Engineer: The target is a DUF6924 domain-containing protein from Pseudonocardia.

Target sequence: MEFPATRRCPLVRTASDTGEGPWNELLGIITPAVFDVVTEDLFGDWPVDRVVAFALEDGVAERHPLLFVVDERTLTDHGFPVVAADLRDEPGRTLRIAAIQLWSVGTDVPHGAVEFAAYADQAQLQPDRVFRGFG

Starting minibinder sequence: MSEAERRLLEIFEKYPSEKGEEIIKLALGAAAAKSKFERADYYGEIFMELFANYPEDDFHKIADLVVAIVKEYEN

Predicted complex (target, then binder):
Amino acid sequence: MEFPATRRCPLVRTASDTGEGPWNELLGIITPAVFDVVTEDLFGDWPVDRVVAFALEDGVAERHPLLFVVDERTLTDHGFPVVAADLRDEPGRTLRIAAIQLWSVGTDVPHGAVEFAAYADQAQLQPDRVFRGFG
Amino acid sequence: MSEAERRLLEIFEKYPSEKGEEIIKLALGAAAAKSKFERADYYGEIFMELFANYPEDDFHKIADLVVAIVKEYEN
Repeated sequence: MEFPATRRCPLVRTASDTGEGPWNELLGIITPAVFDVVTEDLFGDWPVDRVVAFALEDGVAERHPLLFVVDERTLTDHGFPVVAADLRDEPGRTLRIAAIQLWSVGTDVPHGAVEFAAYADQAQLQPDRVFRGFG
Repeated sequence: MSEAERRLLEIFEKYPSEKGEEIIKLALGAAAAKSKFERADYYGEIFMELFANYPEDDFHKIADLVVAIVKEYEN
């Protein structure tokens, strides 16, 4: 199995137990053109760390600085906390990003405006470890 | 004038001048920002303006050039 090729940073879904309602609501929040949704159902119920490890092993970092993962927690927790994985600066490092902020990370990090670590460090300061903004 | 600035102006020539002027104003704000958090706010405004007003390929080219320019002038 190979990681699917995408034009923009890939977003994959691992959540298999949650209905399509929360998924469609999330897609309505994050429809900007900074990622491509992987439509192949290849990663159902994979732990996030396994998806990230597979992407790194399969050379996704050669084309994309970030990988996004939507798991069960994303679709059930307040704010739809999407996993972002750094593939470039600290490969394998992850953070949870509230969906309304996903666009900011997906534009700032690839263009070098803000480092992934700045977002991840800020998230670590939060009680639920979800990035919801710098201020 | 730096090479990044020249290339940015060449792209802006393809559009009404007010579009490029707004991006330049925001970039100057980012360069003058007093903290990295203030600068991140300016980048957010820049990228939103680019997303709303430019084709995707030009959005990415302008974004890269603006980041390069801001880094040349930030302290």

Analyst: The structures and binding changes here all come from computer prediction, not laboratory measurement.

Engineer: Does E56R in the binder weaken binding?

Analyst: Yes, predicted binding drops sharply. In the starting design, E56 on the binder's helix 4 forms salt bridges with target loop residues R7 and R8. Arginine reverses the charge, and the variant cannot be placed reliably on the target. The likely reason is that attraction to the target's arginines turns into repulsion. The starting design remains the parent sequence, on which new substitutions are made.

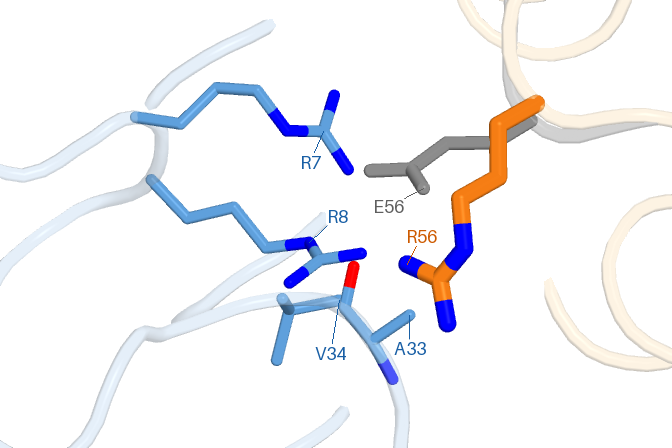
E56R is overlaid on the parent's pose, with the old side chain gray, the new one orange, and target residues R7, R8, A33 and V34 blue. Only one of the repeated predictions is pictured each time, with dashes for its possible hydrogen bonds; only those that persist from model to model count as bonds in the text.

Engineer: Does E56M help or hurt?

Analyst: It hurts predicted binding badly. Methionine is flexible and close to glutamate in length, but it is neutral and cannot form the salt bridges to target R7 and R8. No dependable binding arrangement emerges. This suggests that losing the negative charge is costly even without added repulsion, and E56 stays.

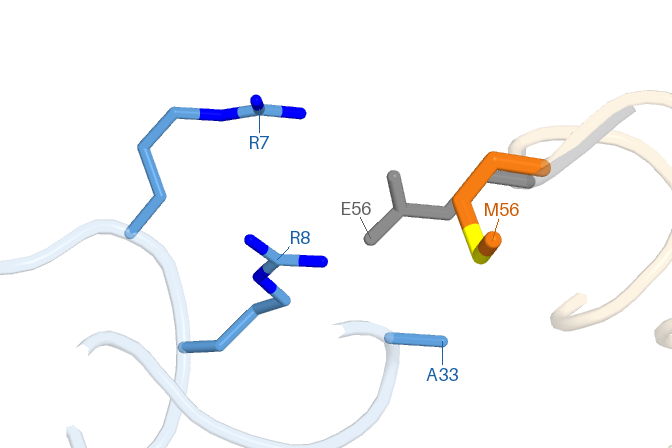
E56M is shown with target residues R7, R8 and A33.

Engineer: How would you tag the E56Y variant: better, worse or tie?

Analyst: Worse, by a wide predicted margin. Aromatic rings can stack against arginine, but tyrosine apparently cannot make up for the charge pairing with target R7 and R8. The binder's placement is again uncertain, and the parent sequence is unchanged.

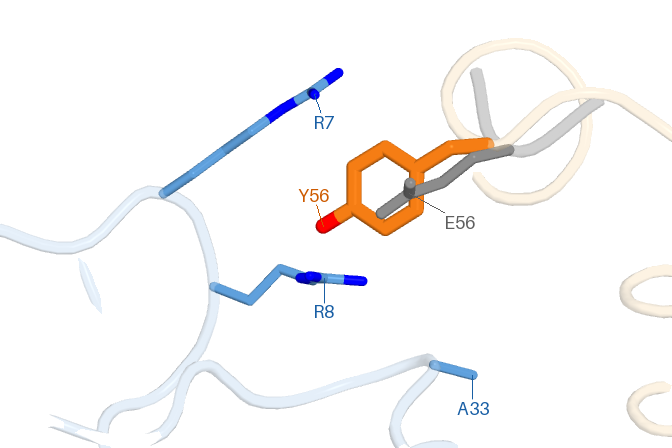
E56Y is shown with target residues R7, R8 and A33.

Engineer: Does Y73N weaken binding?

Analyst: No, it is predicted to strengthen it. Position 73 is on the binder's helix 4, and neither tyrosine nor asparagine there keeps up a contact with the target. Elsewhere, binder F51 stops resting against target P32. The contacts don't explain the gain, but Y73N joins the parent sequence.

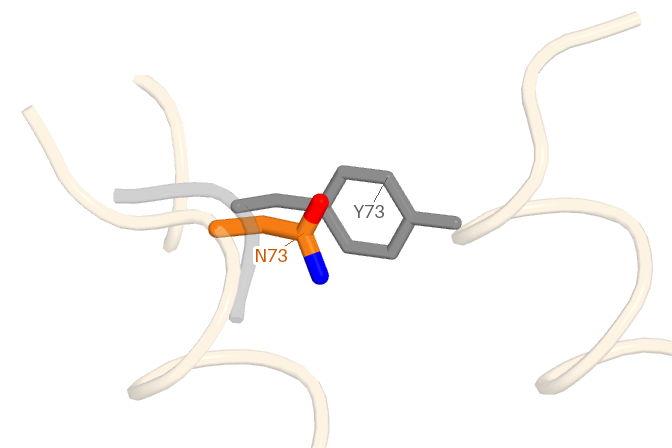
Y73N is shown with no target residue near enough to draw.

Engineer: Does Y43F help or hurt?

Analyst: Neither, as predicted binding is about the same. Binder Y43 on helix 3 lies against target A113, and phenylalanine does likewise. The ring seems to supply this contact, with little need for the hydroxyl. The parent sequence keeps Y43.

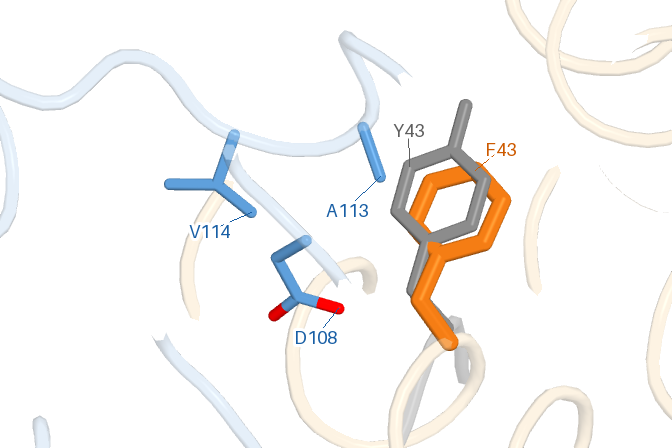
Y43F is shown with target residues D108, A113 and V114.

Engineer: Is the A31V variant better, worse or a tie?

Analyst: A tie in the predictions. Position 31 is on the binder's helix 2, where neither alanine nor the bulkier valine consistently reaches the target. The extra nonpolar surface presumably has nothing to offer the interface, and the substitution is not carried forward.

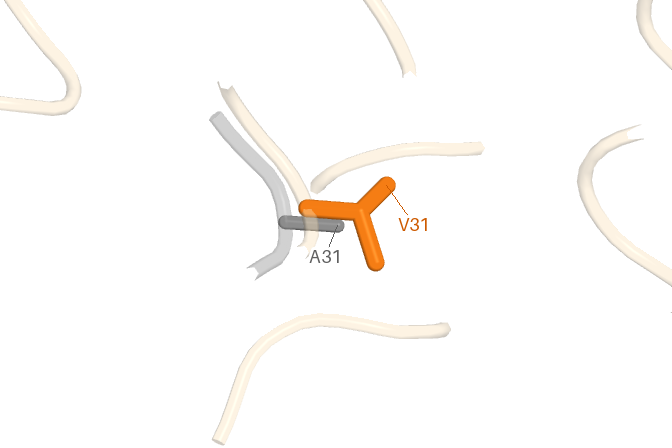
A31V is shown with no target residue within drawing range.

Engineer: Does G44H weaken binding?

Analyst: No, modelled binding gets stronger. Binder G44 on helix 3 has no side chain and no lasting target contact, whereas histidine reaches across to hydrogen bond with S104 on a target helix. Binder F51 also regains its contact with target P32 and loses one with target A33.

The new hydrogen bond is a plausible source of the gain. Replacing glycine often stabilizes a helix too, and this variant cannot separate those effects. G44H joins Y73N in the parent sequence.

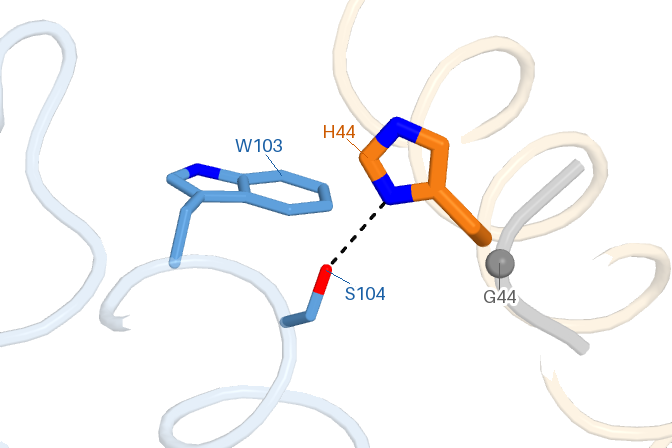
G44H is shown with target residues W103 and S104.

Engineer: Does V67E help or hurt?

Analyst: It hurts, and the predicted loss is large. Binder V67 on helix 4 nestles against target H111 and A113. With glutamate there, the prediction offers no trustworthy complex. A carboxylate is costly to pull away from water, so it is probably a poor match for a spot that suits a compact nonpolar side chain. V67 stays.

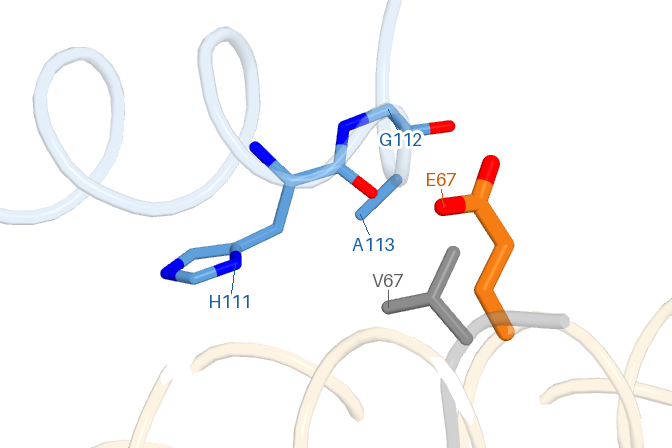
V67E is overlaid on the parent's pose beside target residues H111, G112 and A113.

Engineer: Which tag fits the F37Y variant: better, worse or tie?

Analyst: Tie, with little change in computed binding. Binder F37 on helix 3 meets target loop residue F134, and tyrosine preserves that contact between aromatic side chains. The added hydroxyl appears to be tolerated without contributing much, so the parent sequence retains F37.

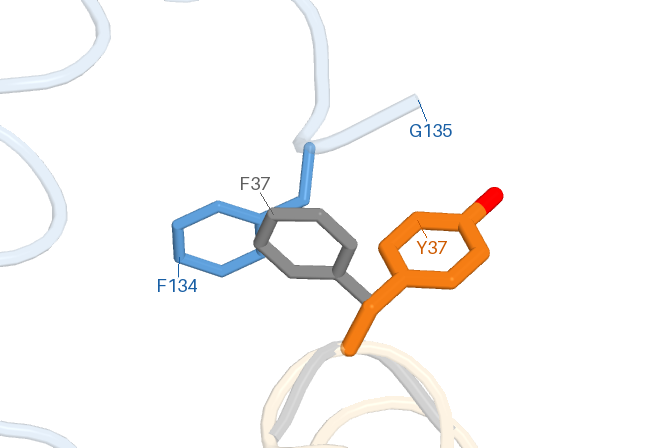
F37Y is shown with target residues F134 and G135.

Engineer: Does A40I weaken binding?

Analyst: No, it is expected to strengthen it. In the parent sequence, A40 on helix 3 touches target F134. Isoleucine keeps that contact and extends to target V114, so the larger branched side chain probably covers this hydrophobic patch more fully.

Other contacts shift as well. Binder H44 switches its hydrogen bond from target S104 to target D108, and binder V67 now also lies against target G112. These shifts may contribute to the gain. The parent sequence now carries A40I, G44H and Y73N.

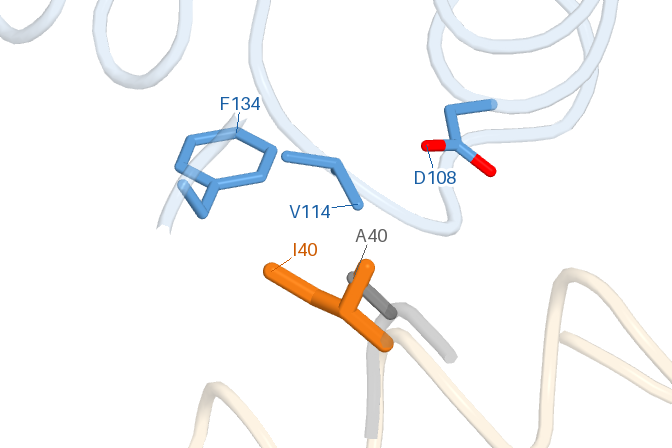
A40I is shown with target residues D108, V114 and F134.

Engineer: Does F59N help or hurt?

Analyst: It hurts predicted binding severely. Binder F59 on helix 4 only grazes target T107 and H111, and asparagine makes no persistent target contact. New packing appears elsewhere, with binder H44 against target W103, binder F47 against target H111, and binder F51 against target T107.

Losing so light a touch hardly explains so large a drop. One possibility is that the phenylalanine ring supports the binder's own helix packing, which a small polar side chain would do poorly. F59 is retained.

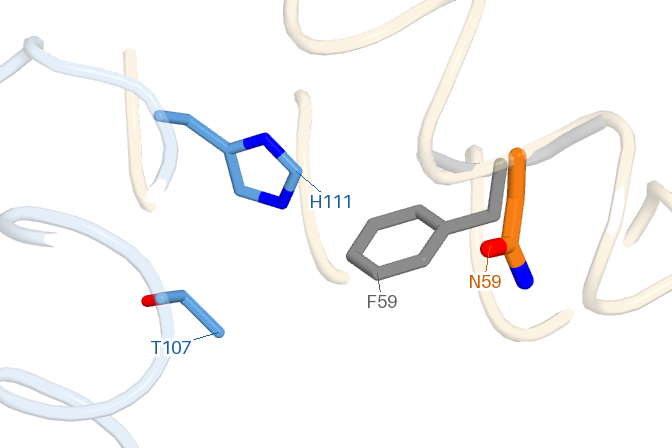
F59N is shown with target residues T107 and H111.

Engineer: Tag the F47H variant as better, worse or tie.

Analyst: Far worse, according to the prediction. Binder F47 on helix 3 fits against target W103, T107, D108 and A113, spanning a helix and the loop after it. With histidine, the binder has no well-defined position on the target. Histidine is still aromatic, but it is smaller and more polar, which suggests that this site needs a hydrophobic ring. F47 stays.

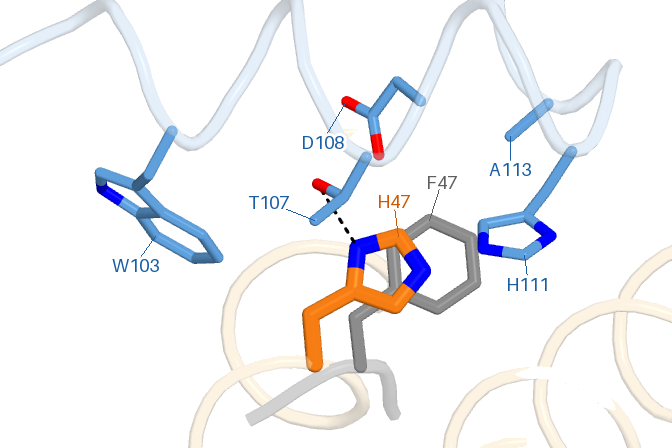
F47H is shown with target residues W103, T107, D108, H111 and A113.

Engineer: Does E56L weaken binding?

Analyst: Yes, it is predicted to. In the current parent sequence, E56 both lies against target R8 and forms a salt bridge with it. Leucine keeps the packing but loses the salt bridge, which again points to the value of the negative charge.

The loss is milder than with arginine, methionine or tyrosine, but those variants have a different parent, so leucine is not necessarily the gentler replacement. The current parent also pairs binder D57 with target R7, which might cushion the change. E56 is kept.

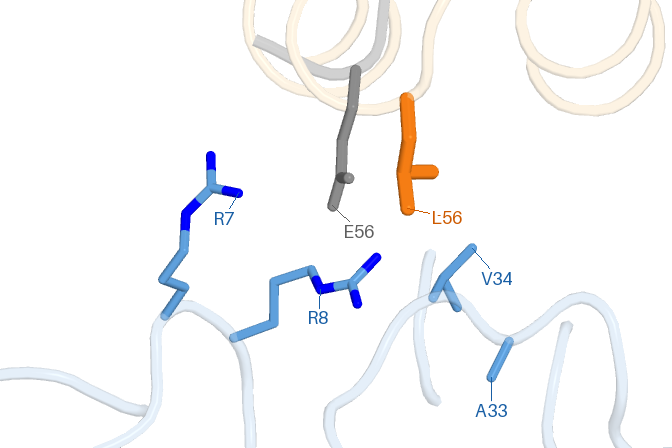
E56L is shown with target residues R7, R8, A33 and V34.

Engineer: Does D64Q help or hurt?

Analyst: It hurts modelled binding. Binder D64 on helix 4 hydrogen bonds to target H111, whereas glutamine merely brushes target P110 and H111. The packing around that target histidine also changes, as binder F47 and F59 gain it and binder H60 loses it. Glutamine can form hydrogen bonds, but it is longer and neutral, so aspartate's reach, its charge or both probably suit this partner better. D64 remains.

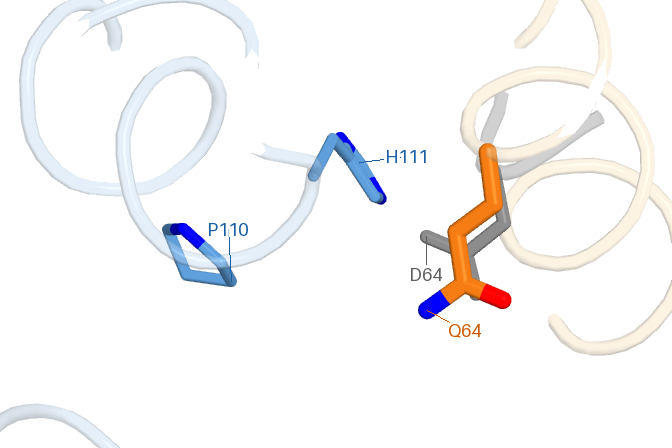
D64Q is shown with target residues P110 and H111.

Engineer: Better, worse or tie for the F47E variant?

Analyst: Worse, with a steep fall in predicted binding. The ring that sits against target W103, T107, D108 and A113 is gone, and no reliable bound structure emerges. Glutamate would also bring a negative charge near target D108. Since histidine fares badly here too, the loss of hydrophobic packing is the likeliest shared cause. The parent sequence keeps F47.

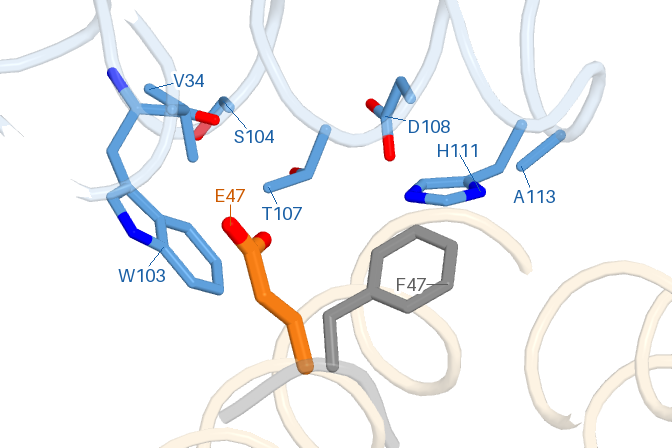
F47E is overlaid on the parent's pose among target residues including W103, T107, D108 and A113.

Engineer: Does G20A weaken binding?

Analyst: No, predicted binding looks unaffected. Position 20 is on the binder's helix 2, and neither residue there has a sustained target contact. Alanine generally favors a helix more than glycine does, but no benefit shows here, and G20 stays.

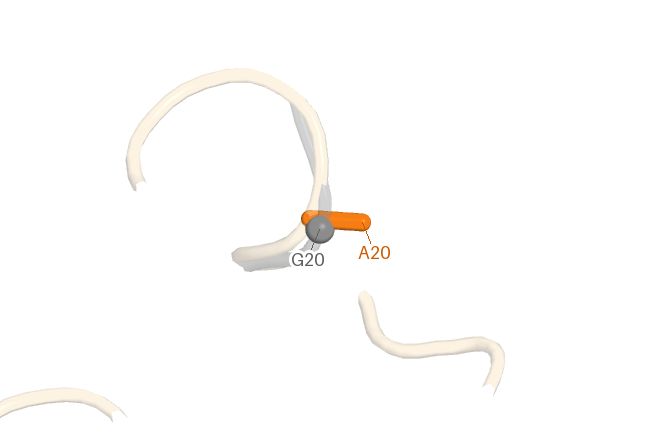
G20A is shown with no target residue close enough to appear.

Engineer: Does V67G help or hurt?

Analyst: It hurts computed binding greatly. Binder V67 rests against target H111, G112 and A113. Glycine removes that side chain and may loosen helix 4, and the binding arrangement becomes uncertain. Together with V67E, this suggests that the position needs nonpolar bulk, which neither replacement supplies. V67 is kept.

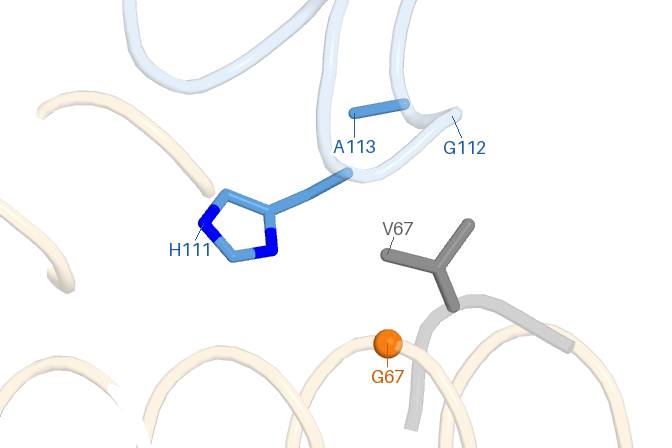
V67G is shown with target residues H111, G112 and A113.

Engineer: Which design comes out best overall?

Analyst: The one carrying A40I, G44H and Y73N. Its predicted binding is far better than the starting design's, and its interface is modelled with confidence.

Final sequence: MSEAERRLLEIFEKYPSEKGEEIIKLALGAAAAKSKFERIDYYHEIFMELFANYPEDDFHKIADLVVAIVKENEN

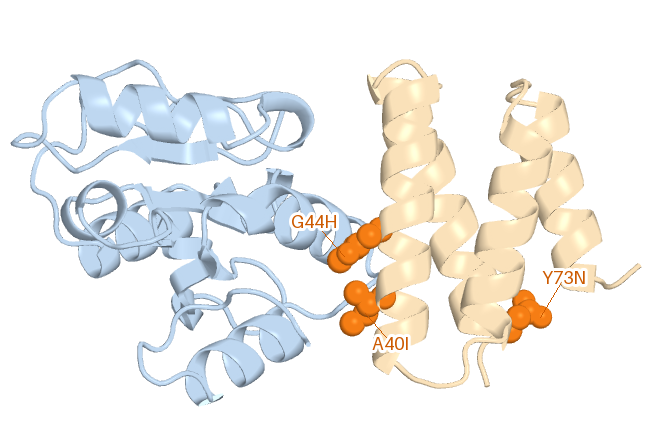
The final complex is shown with the target pale blue, the binder pale orange, and the side chains from A40I, G44H and Y73N as orange spheres.

Engineer: What does this target want from a binder?

Analyst: The predictions favor a hydrophobic face on binder helices 3 and 4, supported by well-placed polar and acidic side chains. For packing, they favor phenylalanine at binder position 47 against target W103, T107, D108 and A113, valine at 67 against target H111 to A113, and isoleucine over alanine at 40 against target V114 and F134. Phenylalanine and tyrosine do about equally well at binder positions 37 and 43.

For polar contacts, they favor glutamate at binder position 56 facing target R8, aspartate at 64 facing target H111, and histidine over glycine at 44, within reach of target S104 or D108. They also prefer binder F59 and N73, for reasons the target contacts don't reveal.

The rest of the modelled interface is untested by substitution. Binder M48 and F51 meet target W103, binder H60 and A63 meet target H111, binder D57 pairs with target R7, and binder K71 hydrogen bonds to the backbone of target G112.

On the binder, the predictions argue against giving up the negative charge at 56 or 64, putting a polar side chain in place of phenylalanine at 47 or 59, and either adding an acid or removing the side chain at 67.